The target is a DUF1236 domain-containing protein from Phyllobacteriaceae: MRLGEEQRTEVRNIFREVHVEPERDINFSVDVGAHVPREVHLHRLPARIVEIVPDYRDDQYFVLPDGRIVIVDAGSLEVVAIIG

The starting binder is a nanobody: QVQLVETGGGLVQPGGSLRLSCTASGFTSSIRYMTWYRQAPGKQRELVAVITRVLGNTNYTDSVRGRFTISRDNTKNMVYLQMNSLKPEDTAVYYCNVNSDDSWGQGTQVTVSS

Backbone model:
Amino acid sequence: MRLGEEQRTEVRNIFREVHVEPERDINFSVDVGAHVPREVHLHRLPARIVEIVPDYRDDQYFVLPDGRIVIVDAGSLEVVAIIG
Amino acid sequence: QVQLVETGGGLVQPGGSLRLSCTASGFTSSIRYMTWYRQAPGKQRELVAVITRVLGNTNYTDSVRGRFTISRDNTKNMVYLQMNSLKPEDTAVYYCNVNSDDSWGQGTQVTVSS
């Protein structure tokens, strides 16, 4: 599935509404493919996000202090996307 | 398993342009992101650019930012690297990769020389 501009905007708005606390103790480089330490608190994606992006239904996420959303493969603990 | 084929390399003068293509086949539903790497003789393979499969977010190593553009074909499992303003330092074998896997194709040679 590919996302259009409207869908990307909707995704960002949904994450703003959820109010997950940003992670404060980031001491690793957050890039696609990076390993996420076990100490990072991962959250299940909101059901509305999974409806828009079914490809992520088994992934988790955390929020950076600057507000970016980091999508993590829960099995491998790798960053697979960053939504800004 | 995902099989990868790189094409589009060649000999070009400094300042020139090339467009590389990567075709992925096999278990393409497992792809989370696709990456271009390059390896110059006597050096370790280095990251060039990445694109995420679903959202299309991109990032680049600093030495190519502003000159190279990674993109994808939404209807096929293809990724491209548009290389502009090529420099002799860009000379390398270029490889595409998926999910930072340790499986590599043959790559495609890019040579920037007068």

The site combines a helix (Q7, R8, V11), a largely hydrophobic strand (E78 to I83) and nearby loops, with acidic patches at D55, D59 and D73. The nanobody meets it mainly through CDR1 and CDR2. Numbering runs sequentially along each chain, not by an antibody scheme.

Every structure and outcome here is computed, not measured in an assay. Each mutant is built on the best design so far, the incumbent, and compared with it. Substitutions are always in the binder.

The first mutant combines R53W and L55F in CDR2. R53 only grazes target D55, while L55 rests against target L3, Y56 and I83. With both in place, the binder is predicted to outperform the starting design, and it becomes the incumbent. W53 merely brushes target M1, but F55 keeps the leucine's partners and adds R8 and V11. The ring probably fills this hydrophobic patch better, though the pair is tested together.

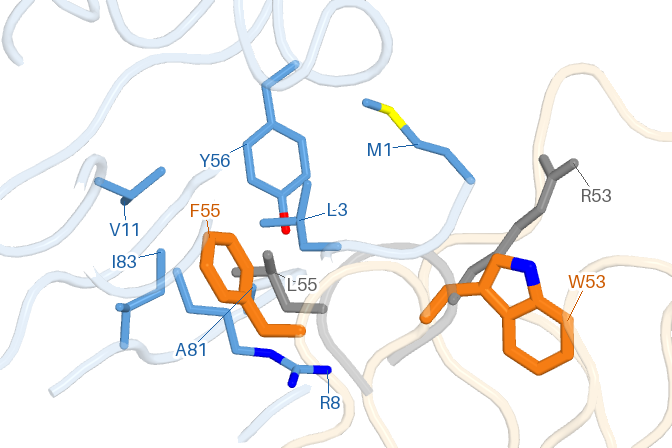
L55F and R53W near target M1, L3, R8, V11, Y56 and I83, with old side chains gray, new ones orange and target residues blue. Only one of the repeated predictions is pictured each time, with dashes for its possible hydrogen bonds; the text counts only contacts that most of the models share.

R32N changes a CDR1 arginine that forms salt bridges with target D59 and D73 and lies against V80. Predicted affinity, with the incumbent as reference, decreases sharply. No reliable bound structure emerges, plausibly because a short, neutral amide is a poor substitute for a long cation between carboxylates.

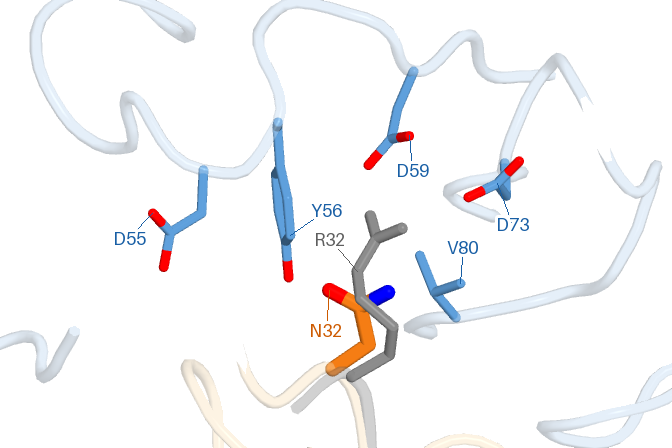
R32N with target D55, D59, D73 and V80.

N57D alters a CDR2 residue that hardly reaches target I82 and I83. What it does, in the model, is boost binding, so it is carried forward. D57 forms a salt bridge with target R8. The side chain keeps nearly the same shape, making the new charge pairing the likely benefit.

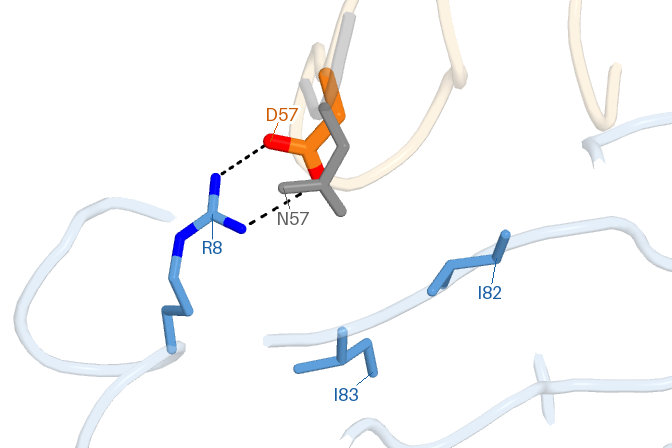
N57D with target R8, I82 and I83.

V50G removes a CDR2 side chain that sits against target V32. With this substitution, affinity is expected to decrease. Glycine scarcely reaches V32, and fresh contacts from binder T52, F55 and D57 apparently fail to repay the lost hydrophobic packing.

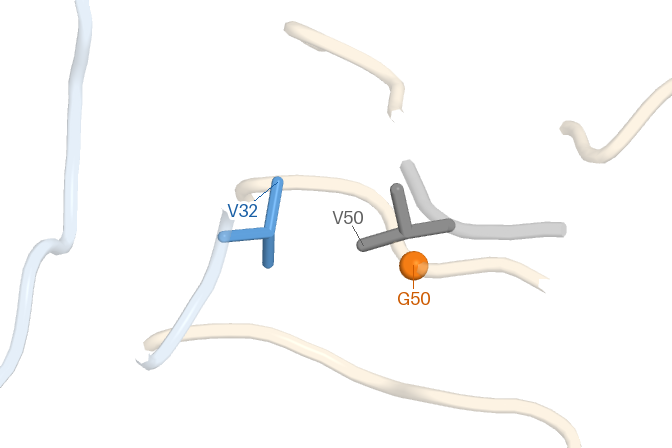
V50G with target V32.

The next mutant pairs Y33M with F55Q. In CDR1, Y33 covers target V32, G33 and V80 and hydrogen-bonds to E78, while F55 now touches target L3, R8, V53 and I83. The prediction is a large affinity loss. M33 retains only G33, Q55 holds just L3 and the R2 backbone, and the D57 salt bridge disappears. Losing either ring could be responsible.

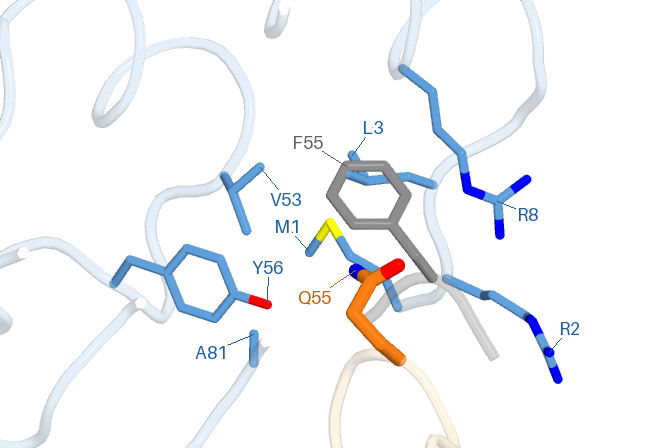
F55Q with target R2, L3, R8, V53 and Y56.

R32D and T52L change the arginine paired with target D59 and D73, and a CDR2 threonine lying against target V32. Modelled engagement of the target wanes drastically, leaving no trustworthy pose. Aspartate would face like charges, and leucine may crowd its spot, but their effects cannot be separated.

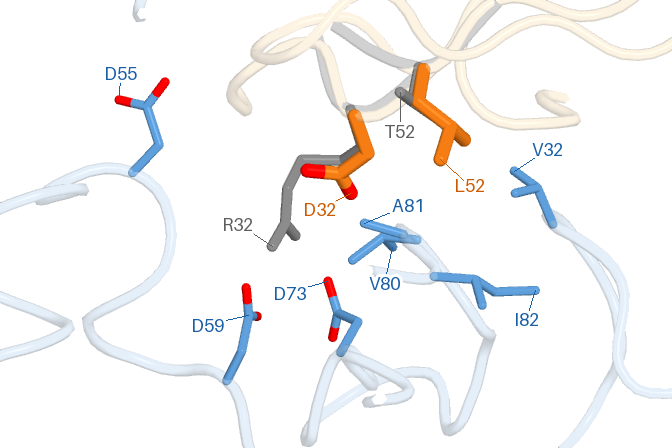
R32D and T52L laid onto the incumbent's pose, with target V32, D59, D73 and V80.

R32K and Y33S replace the same arginine and the neighbouring tyrosine, which spans target V32, G33, E78 and V80. With these in place, the binder is predicted to fall far short of the incumbent. K32 preserves the salt bridges and adds a hydrogen bond to the target D55 backbone, whereas S33 makes no lasting contact. That points toward the missing ring, although binder V54 and F55 also lose target L3.

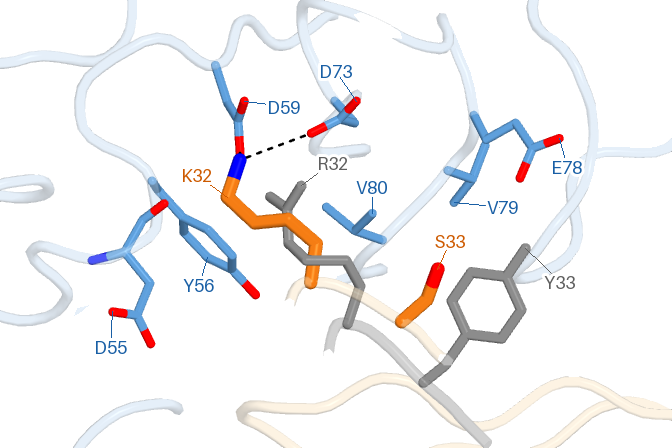
R32K and Y33S with target D55, D59, D73, E78 and V80.

R32N returns alongside Y33V, again replacing the arginine at the target's acidic patch and the tyrosine over its V32 and G33. Computed affinity decreases. N32 hydrogen-bonds to target D59 and D73 without the charge pairing, and V33 touches E78 and V80 but leaves V32 and G33. The contacts do not explain why this pair suffers less than R32N alone.

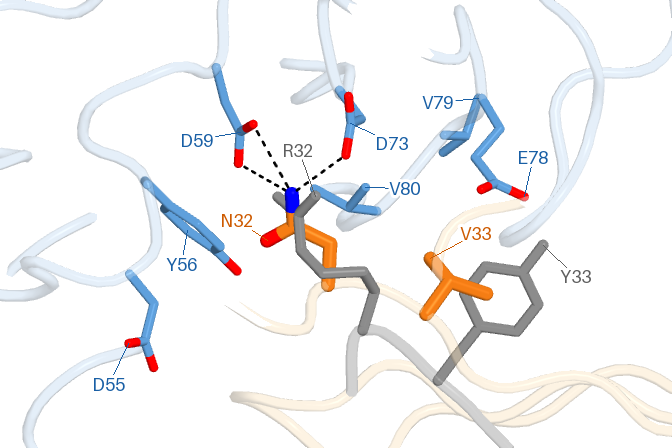
R32N and Y33V with target D59, D73, E78 and V80.

W53K comes with S100N in CDR3. W53 has no persistent partner by now, and S100 just skims target E78. Their predicted effect is to boost binding, and both join the incumbent. K53 forms a salt bridge with target D55, N100 lightly touches target G33, and binder V54 gains a backbone hydrogen bond with target L3. Trading an idle ring for a charge pair is a plausible cause, though neither substitution is isolated.

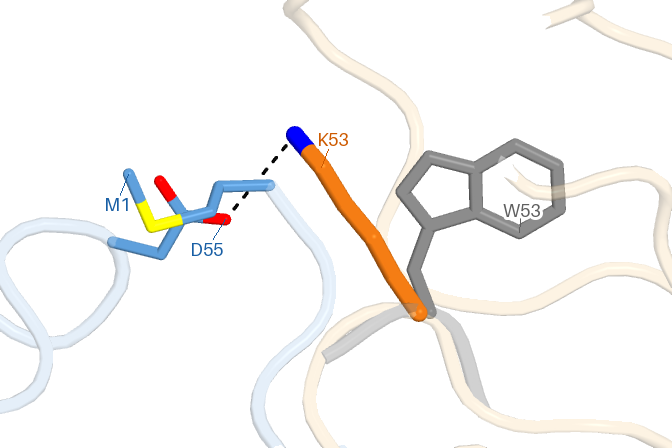
W53K with target M1 and D55.

Y33R and N99R replace the tyrosine contacting target V32, G33 and E78, and a CDR3 asparagine at the fringe of E78. Affinity is expected to drop steeply. R33 keeps V32 and G33 and forms a salt bridge with E78, while R99 finds no stable partner. A flexible cation may cover this surface less well than a ring, or R99 may disturb its own loop.

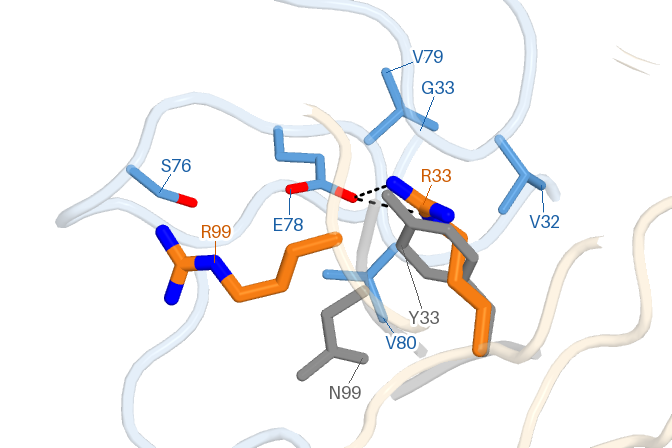
Y33R and N99R with target V32, G33, E78 and V80.

Y33F alone removes the hydroxyl that bonds to target E78. The prediction is roughly parity, and the incumbent stays. F33 lies on target V32, G33 and V80, suggesting that the ring matters and the hydrogen bond is dispensable.

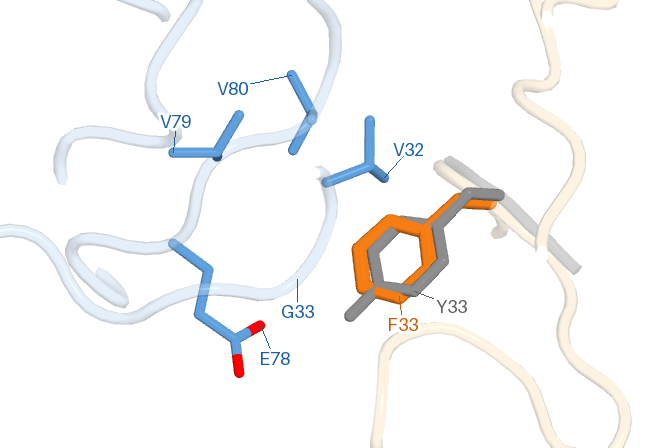
Y33F with target V32, G33, E78 and V80.

V54G and D57Y both fall in CDR2. V54 nestles among target L3, V53, D55 and Y56, with its backbone bonded to L3, and D57 pairs with target R8. Predicted engagement weakens greatly. G54 makes only glancing contacts, while Y57 gives up R8 for a hydrogen bond to target D31 and packing on V32 and I82. These seem poor compensation for the lost valine and salt bridge.

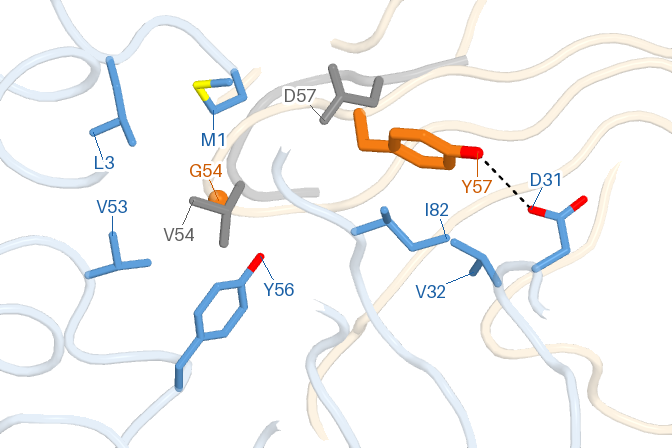
V54G and D57Y with target L3, D31, V32, V53, Y56 and I82.

Y33W and G56D change the tyrosine over target V32 and G33, and a CDR2 glycine just within reach of target R2. The binder is predicted to roughly match the incumbent, which is retained. W33 spreads across target V32, G33, E78 and V80, and D56 forms a salt bridge with R2 as binder N74 loses its hydrogen bond there. A larger ring appears tolerated, but extra contacts need not bring a net gain.

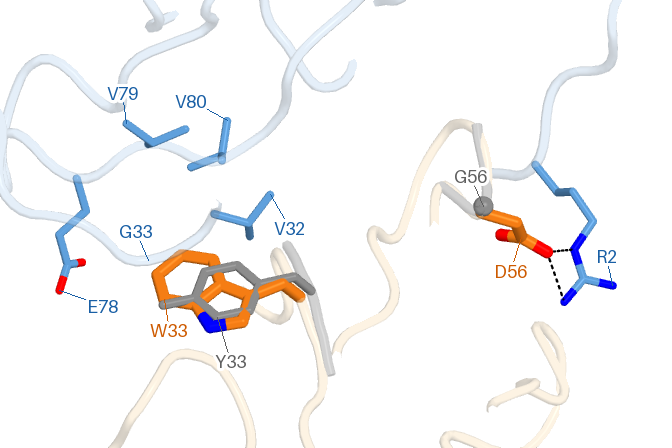
Y33W and G56D with target R2, V32, G33, E78 and V80.

Y33F is now paired with F55L. The tyrosine touches target V32, G33 and E78, and the phenylalanine touches target L3, Q7, R8 and I83. Modelled affinity decreases markedly. F33 keeps V32 and G33, but L55 misses Q7, and binder K53 loses its salt bridge. Since Y33F alone is about neutral, F55L is the likely cause: the smaller side chain may seat CDR2 less firmly.

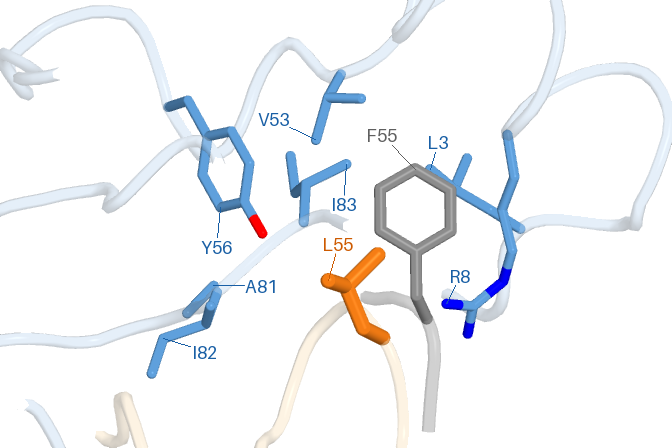
F55L with target L3, R8, V53, Y56 and I83.

Another mutant combines S29P, Y33F, T52D and F55W. S29 in CDR1 has no regular target contact, Y33 and T52 both touch target V32, and F55 lies against target L3, Q7, R8 and I83. Together they are predicted to boost binding, and all are carried forward. P29 stays clear of the target, F33 covers V32, G33 and V80, and D52 remains on V32. W55 adds target V11 and V53 and a hydrogen bond to Y56. Its broader ring is an attractive explanation, but the credit cannot be assigned to it alone.

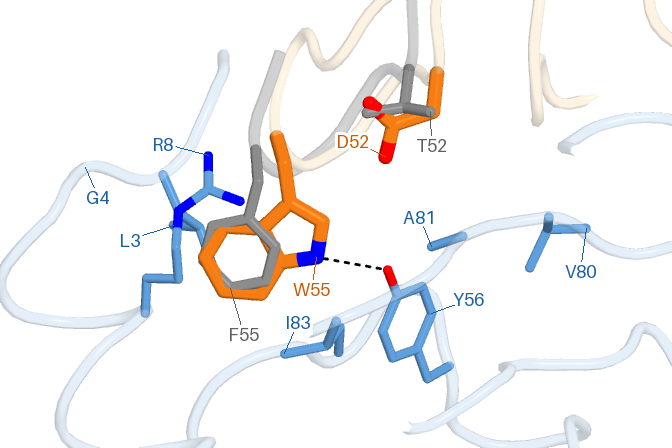
F55W and T52D with target L3, R8, Y56, V80 and I83.

D52F and N99G replace the aspartate against target V32 and the asparagine that skirts target E78. Affinity is expected to fall heavily, and the model finds no dependable arrangement. Phenylalanine may be too bulky here, echoing the T52L mutant, or glycine may loosen CDR3.

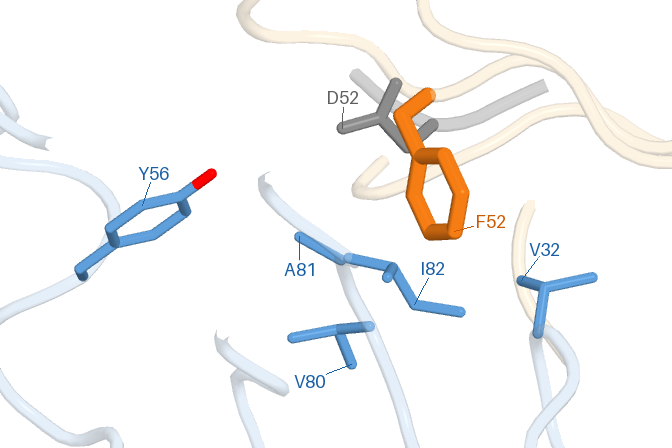
D52F with target V32, Y56, V80 and I82.

I51M and N100W alter a CDR2 isoleucine that barely meets target R2, and the asparagine now hydrogen-bonded to the target G33 backbone. The prediction is a large affinity loss, with no convincing complex. Tryptophan might clash beside G33, or methionine might unsettle CDR2, but there are no reliable contacts to decide between them.

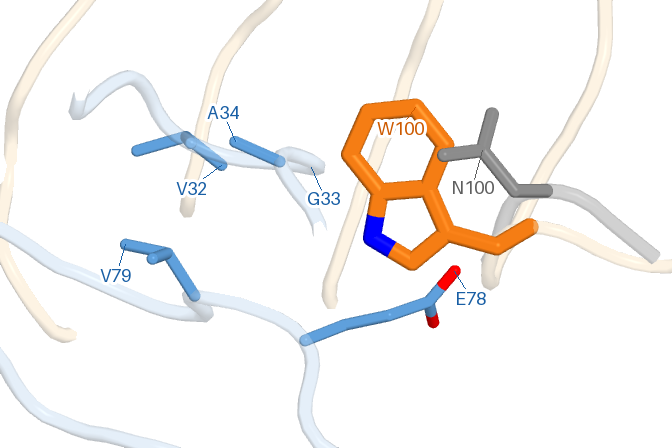
N100W laid onto the incumbent's pose, with target V32, G33 and E78.

The best design overall carries S29P, Y33F, T52D, R53K, L55W, N57D and S100N relative to the start. It is predicted to bind far better, with a confidently modelled interface: QVQLVETGGGLVQPGGSLRLSCTASGFTPSIRFMTWYRQAPGKQRELVAVIDKVWGDTNYTDSVRGRFTISRDNTKNMVYLQMNSLKPEDTAVYYCNVNNDDSWGQGTQVTVSS

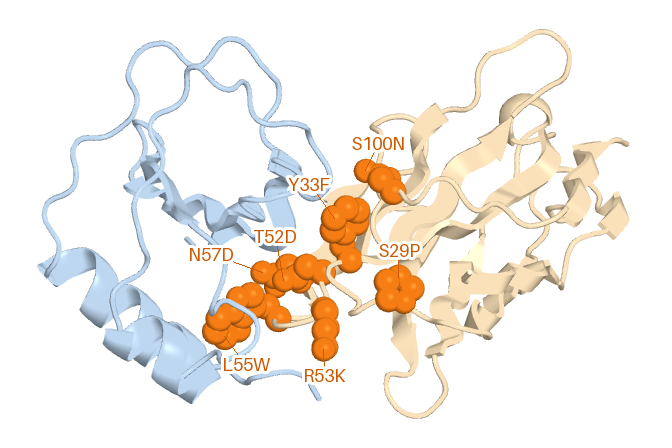
The whole final complex, with the target pale blue, the binder pale orange and side chains that differ from the start as orange spheres.

The predictions favor a binder with aromatic side chains on the target's hydrophobic patches. Binder position 55 suits a large ring, phenylalanine or tryptophan, against target L3, the helix and I83. Position 33 suits a ring over target V32, G33 and V80, with no need for a hydroxyl. Valines at binder positions 50 and 54 fill in beside target V32 and L3, respectively.

Around that packing, the models favor complementary charges: binder R32 against target D59 and D73, binder D57 against target R8 and, less certainly, binder K53 against target D55. Binder N59 and N100 add hydrogen bonds to target D31 and the G33 backbone.

The predictions argue against removing the positive charge at binder position 32, giving up either ring, or cutting V50 down to glycine. Glycine at 54 and bulky residues at 52 or 100 also look risky, though they appear only alongside other substitutions. On this target, a new salt bridge looks most promising when the existing hydrophobic packing stays intact.